Substitutions in a minibinder against SpoVG

The target is the putative septation protein SpoVG from Aquificota.

Target sequence: MKITDVKIYPFDTGRIGGRVRAVADITIEDTFIIKGIKLVESKHGGLFITFPKKMSSKGVYVDIIQSLDNDFTEQVRRAVVDKYKEIMGIE

Starting binder sequence: QSIIDYFFSDRFLREMREMFGENGDRAFRQWRRMARAAMEAAGASDSSDSEEIENIIMNAFDDFMAQNL

All structures and outcomes here come from computational prediction, and none is confirmed by experiment.

Trial 1. With E54A+M58F, the binder is predicted to bind more weakly than the starting design, which remains the incumbent. On binder helix 4, E54 hydrogen-bonds to the backbone of target R19 and V20, while M58 rests against target V20 and K38. Alanine cannot make those bonds, and phenylalanine is bulkier and stiffer than methionine. Either could be responsible, but the variant has no reliable modelled position to inspect.

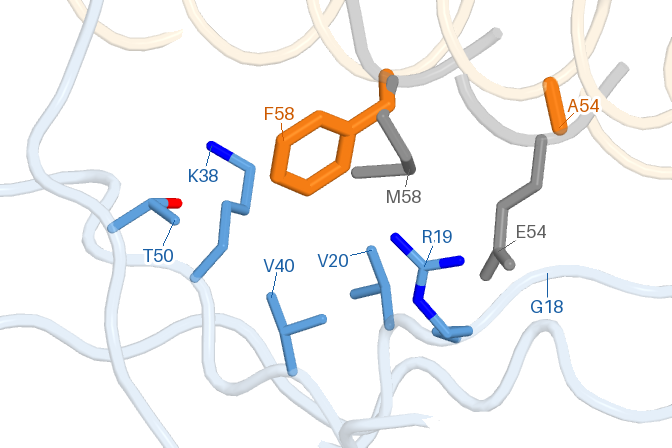
E54A+M58F near target G18, R19, V20 and K38, with old side chains in gray, new ones in orange and target residues in blue. Dashes in these pictures mark polar contacts in a single prediction; a bond that most other predictions lack is treated as absent in the text.

Trial 2. F7L+E54I underperforms in silico and is set aside. In the incumbent, binder F7 on helix 1 touches target T13. Leucine reduces that side chain, while isoleucine removes the carboxylate with which binder E54 holds the target loop. The complex cannot be placed with confidence, though the loss of E54 is a plausible cause shared with trial 1.

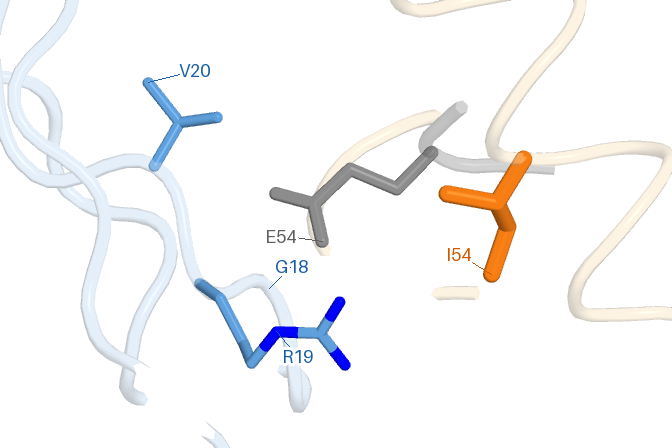
E54I laid onto the earlier design's pose, beside target G18, R19 and V20.

Trial 3. E15T is predicted to bind more tightly and becomes the incumbent. The glutamate on binder helix 2 lies against target F11, whereas the threonine hydrogen-bonds to the backbone of target P10. Binder W31 also reaches target F11, although binder R11 loses its salt bridge to target D12 and the helix 1 contacts rearrange. A short, uncharged side chain probably suits the neighbourhood of this aromatic ring better than a carboxylate does.

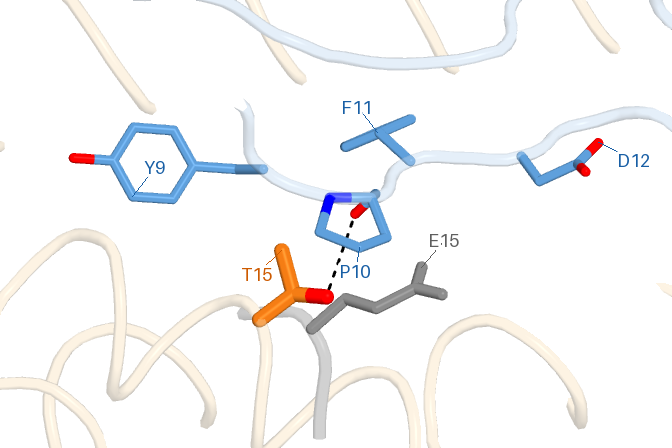
E15T with target Y9, P10, F11 and D12.

Trial 4. A44I+N59Q is predicted to be tolerated, with no clear gain, so the incumbent stays. Binder position 44 lies in a loop and makes no lasting target contact as either residue. On helix 4, Q59 leans on target Y61 as the asparagine does and adds a hydrogen bond through its backbone, while binder F7 loses touch with target I16. An extra hydrogen bond need not improve the whole interface.

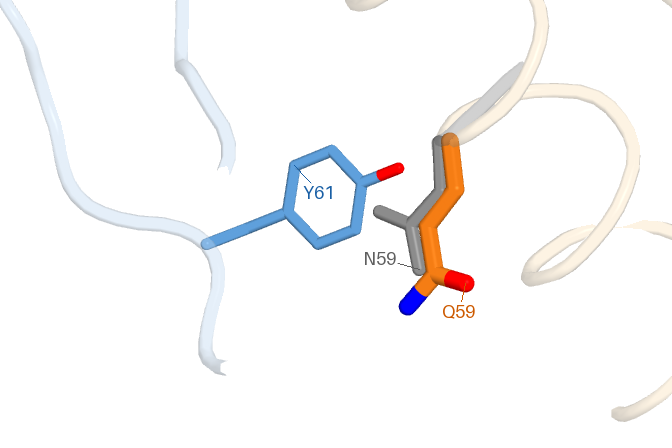
N59Q beside target Y61.

Trial 5. With M19V+I53Y, the modelled interaction gets much weaker, and the pair is dropped. Binder M19 on helix 2 contacts target Y9, and binder I53 on helix 4 only grazes target I16. Valine may be too short to reach Y9, or the larger side chain at 53 may crowd the binder's own helices. No dependable arrangement emerges to distinguish these possibilities.

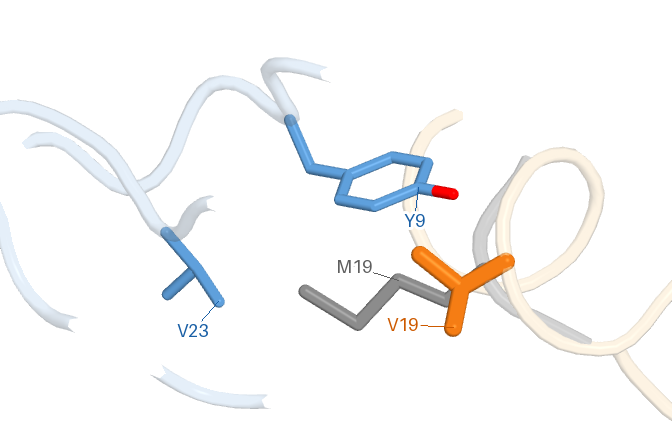
M19V superimposed on the earlier design's pose, with target Y9 and V23.

Trial 6. F7A+E54R is predicted to be severely damaging and is not kept. The incumbent's F7 contacts target F11, T13 and I16, and its E54 hydrogen-bonds to target T13 and the backbone of R19 and V20. Alanine gives up the aromatic surface, while arginine puts a long, positive hydrogen-bond donor in place of an acceptor. Both seem unsuitable, although the variant's placement is too uncertain to apportion blame.

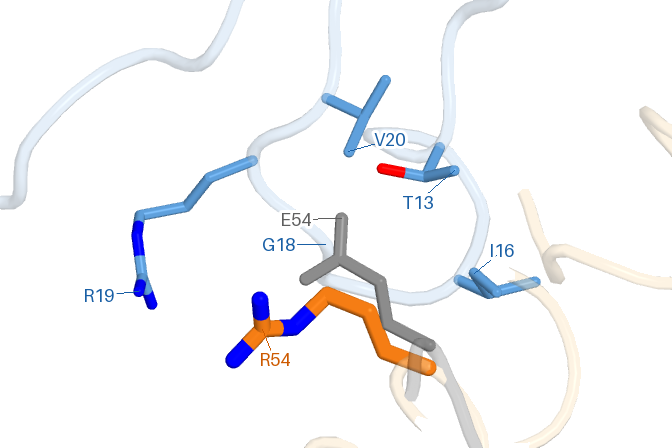
E54R laid onto the earlier design's pose, among target T13, I16, G18, R19 and V20.

Trial 7. The D63I variant is predicted to bind more weakly, so aspartate is retained. Binder D63 on helix 4 both touches target Y61 and hydrogen-bonds to it, whereas isoleucine scarcely reaches it. The lost bond is the likely cause. Tyrosine has a polar hydroxyl as well as a ring, so a hydrophobic neighbour is not always its best partner.

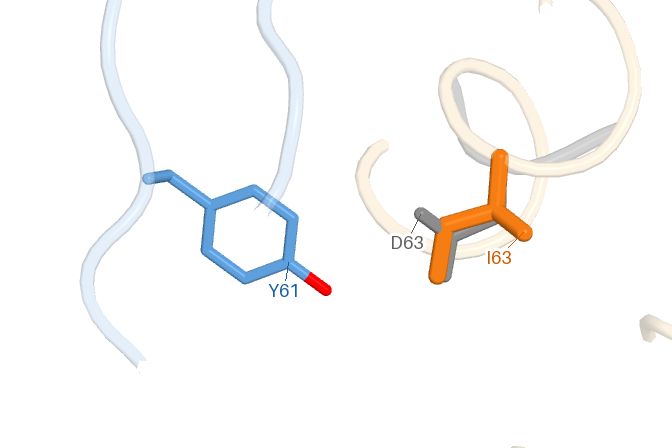
D63I next to target Y61.

Trial 8. M58F+D62N underperforms by a wide margin in silico and is discarded. Binder M58 fits among target F11, V20 and K38, and one helical turn away binder D62 forms a salt bridge with that same lysine. A rigid ring may fit poorly where methionine can bend, and asparagine lacks the charge for the bridge. The prediction settles on no convincing complex, leaving both explanations open.

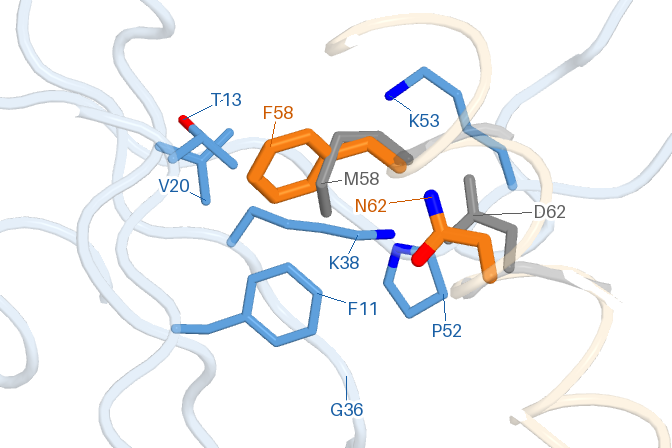
M58F+D62N overlaid on the earlier design's pose, with target F11, V20, K38 and K53.

Trial 9. E18L+N59L leaves the modelled interaction about as strong as before, and the incumbent stands. Binder position 18 on helix 2 contacts target Y9 as either glutamate or leucine. Binder L59 keeps the contact with target Y61 and adds K53, while binder D63 no longer rests on Y61. Together with trial 4, this suggests that position 59 accepts both polar and nonpolar side chains.

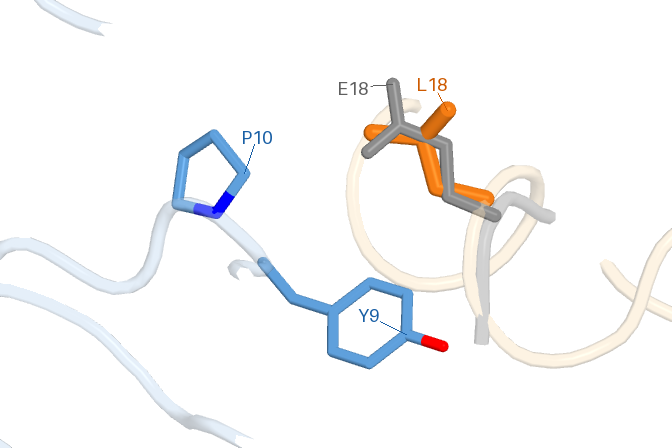
E18L alongside target Y9 and P10.

Trial 10. F12M+L69Q is predicted to bind much more tightly, and both substitutions enter the incumbent. On binder helix 2, M12 contacts target F11 as the phenylalanine does, while the terminal Q69 gives up leucine's contact with target K35. Binder Y6 now lies against target F11, T13 and I16, and binder T15 loses its bond to target P10. Flexible methionine may let nearby residues settle around F11, but this trial does not separate the two substitutions.

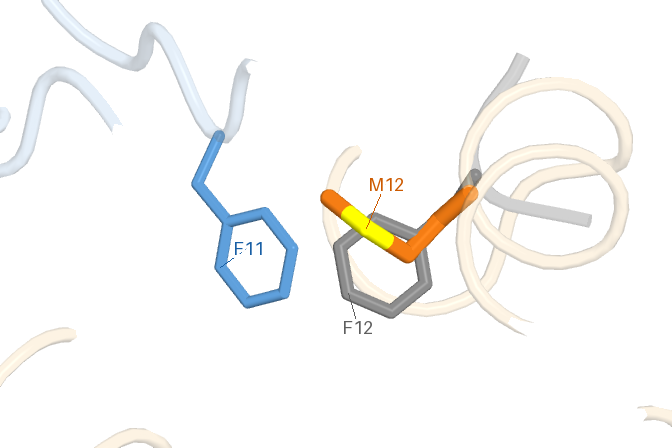
F12M against target F11.

Trial 11. F61T makes the modelled interaction weaker and is not carried forward. Binder F61 on helix 4 spans target F11 and V23, whereas threonine reaches only F11. Binder Y6 also loses its hydrogen bond to the backbone of target D12. A large nonpolar side chain appears to cover this hydrophobic patch better than a small polar one.

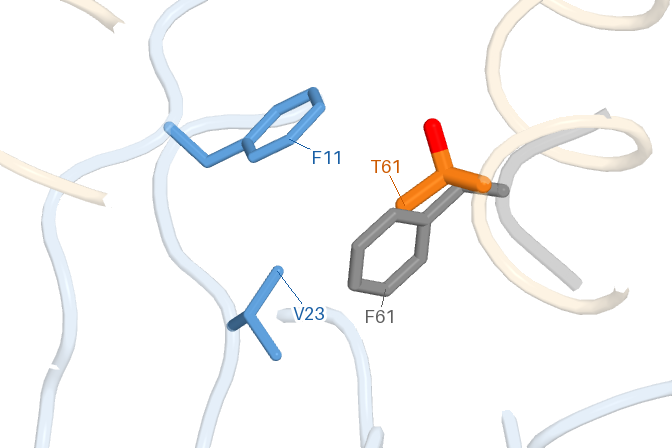
F61T with target F11 and V23.

Trial 12. M12F+N59Q is predicted to be strongly damaging, leaving the incumbent in place. The restored binder F12 still touches target F11, but the binder shifts, its Q59 only brushes target Y61, and its Y6 loses target F11 and D12. Since N59Q is tolerated in trial 4 and Q69 is still present, methionine at 12 is the likelier source of the gain in trial 10. This remains an inference, as Q59 could behave differently in this background.

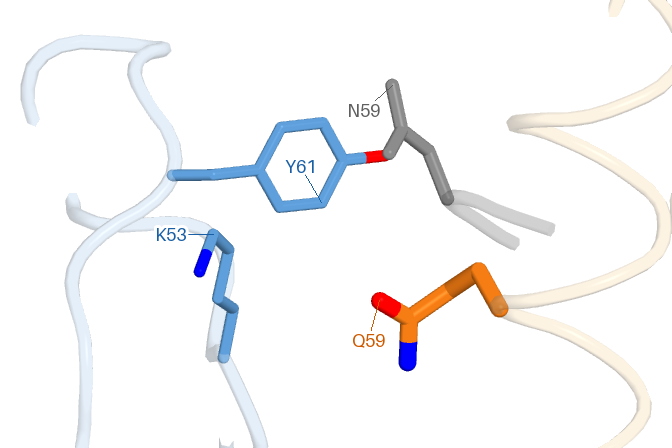
N59Q near target K53 and Y61.

Trial 13. The E54V+D63Y variant is predicted to bind far more weakly and is rejected. It removes two binder carboxylates: E54, bonded to target T13 and the R19 and V20 backbone, and D63, bonded to target Y61 and the M55 backbone. No trustworthy binding geometry results. Valine has no polar side-chain group and tyrosine is much larger than aspartate, so helix 4 probably loses both attachments.

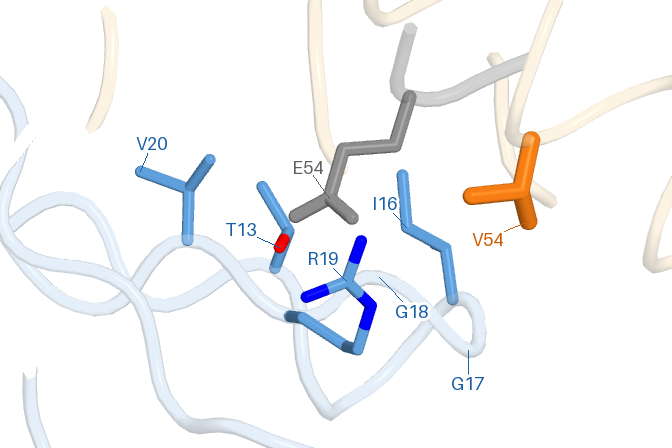
E54V beside target T13 and the stretch from I16 to V20.

Trial 14. S2T+M58I greatly underperforms the incumbent in silico, and neither substitution is kept. Binder position 2, in the opening loop, hardly meets target I16 either way. Binder I58 retains target F11 and K38 and adds V20, while binder S50 loses its contact with target G17 and its bond to the I16 backbone. Branching close to the backbone may disturb the seating of helix 4, but the contacts do not fully explain so large a decline.

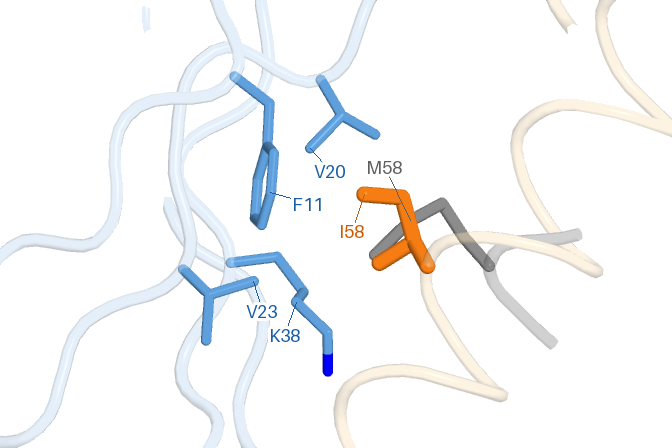
M58I among target F11, V20, V23 and K38.

Trial 15. With D62R, the modelled interaction gets far weaker, so the incumbent is unchanged. Binder D62 forms salt bridges with target K38 and K53. Arginine loses both and, in a shifted complex, lies against target Y9, V23 and K35, pairing with D25 but approaching the like charge of K35. The charge reversal probably displaces the binder from the lysines, and the new contacts do not compensate.

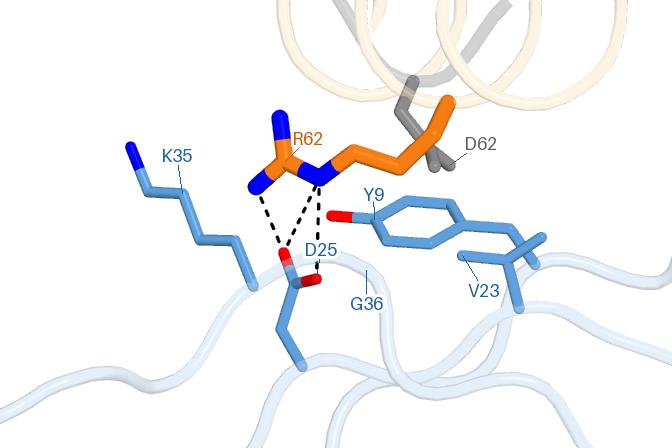
D62R with the old binder laid onto the new pose, near target Y9, V23, D25 and K35.

Trial 16. T15V+E51I is predicted to be advantageous and gives the next incumbent. Binder V15 keeps threonine's contact with target F11, using a similarly shaped but wholly nonpolar side chain. On helix 4, I51 exchanges glutamate's salt bridges to target R19 and K43 for close contact with G18 and R19. Exposed salt bridges often contribute little because water competes for the charges, which may make the exchange worthwhile. Neither substitution can be credited alone.

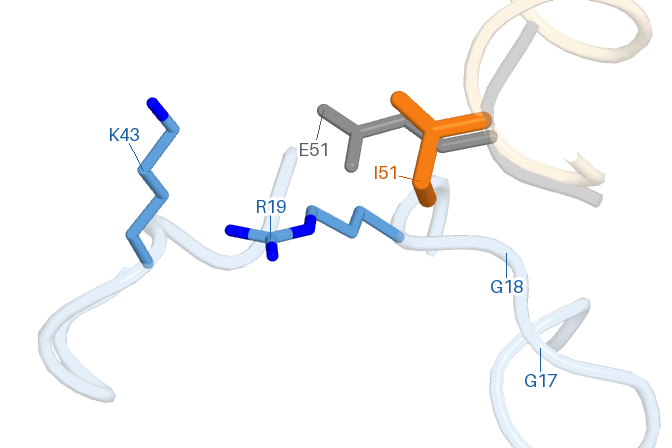
E51I with target G17, G18, R19 and K43.

Trial 17. I3E+I51V is predicted to bind much more weakly and is not adopted. E3 on binder helix 1 still touches target I16, but sets a charge against that nonpolar side chain. The shorter binder V51 loses steady contact with target G18 and R19. The binder moves, and its Y6 loses hydrogen bonds to the backbone of target F11 and D12. Poorer hydrophobic contact at either position could underlie the shift.

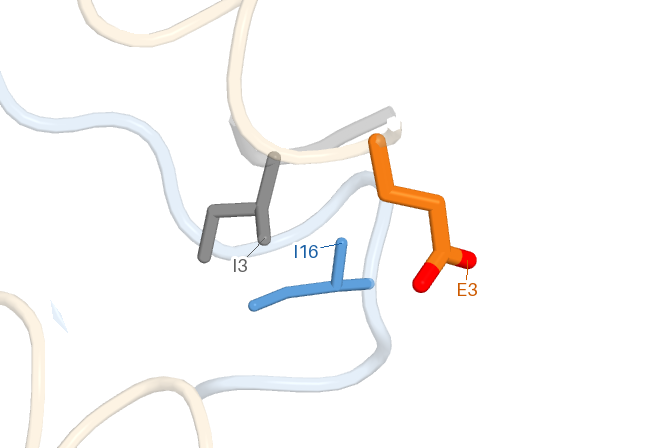
I3E beside target I16, with the old binder laid onto the new pose.

The best design overall is the incumbent from trial 16. It carries F12M+E15V+E51I+L69Q relative to the start, is predicted to bind much more tightly, and has a confidently modelled interface.

Final binder sequence: QSIIDYFFSDRMLRVMREMFGENGDRAFRQWRRMARAAMEAAGASDSSDSIEIENIIMNAFDDFMAQNQ

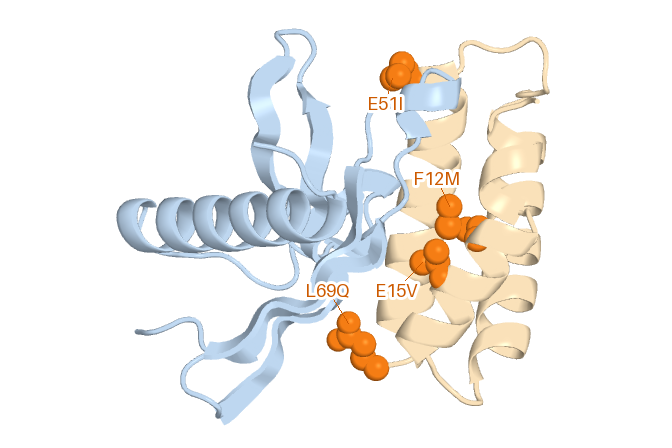
The whole final complex, with the target in pale blue, the binder in pale orange and the side chains that differ from the start as orange spheres.

The predictions favor a binder that covers target Y9, F11, V20 and V23 with well-fitted nonpolar side chains. Binder F7, M12, V15, W31 and M58 gather around target F11, while binder M19 and F61 cover target V23. Shape appears to matter: methionine is preferred to phenylalanine at 12, a small uncharged residue to glutamate at 15, and phenylalanine to threonine at 61. Variants replacing M19 or M58 all fare worse, though each carries a second substitution. Nearby, the favored design sets I3 against target I16 and I51 against target G18 and R19, with its Y6 bonded to the backbone of target F11 and D12.

The predictions also favor three acidic residues on binder helix 4: E54 for target T13 and the R19 and V20 backbone, D62 for target K38 and K53, and D63 for target Y61 and the M55 backbone. Single substitutions support D62 and D63, while the case for E54 rests on consistent losses in paired substitutions. Binder positions 18, 44 and 59 appear permissive, and 69 needs no steady target contact. The changes to avoid are removing those three carboxylates, placing a positive charge at 62, and shrinking or stiffening the nonpolar side chains that already fit the target's hydrophobic surface.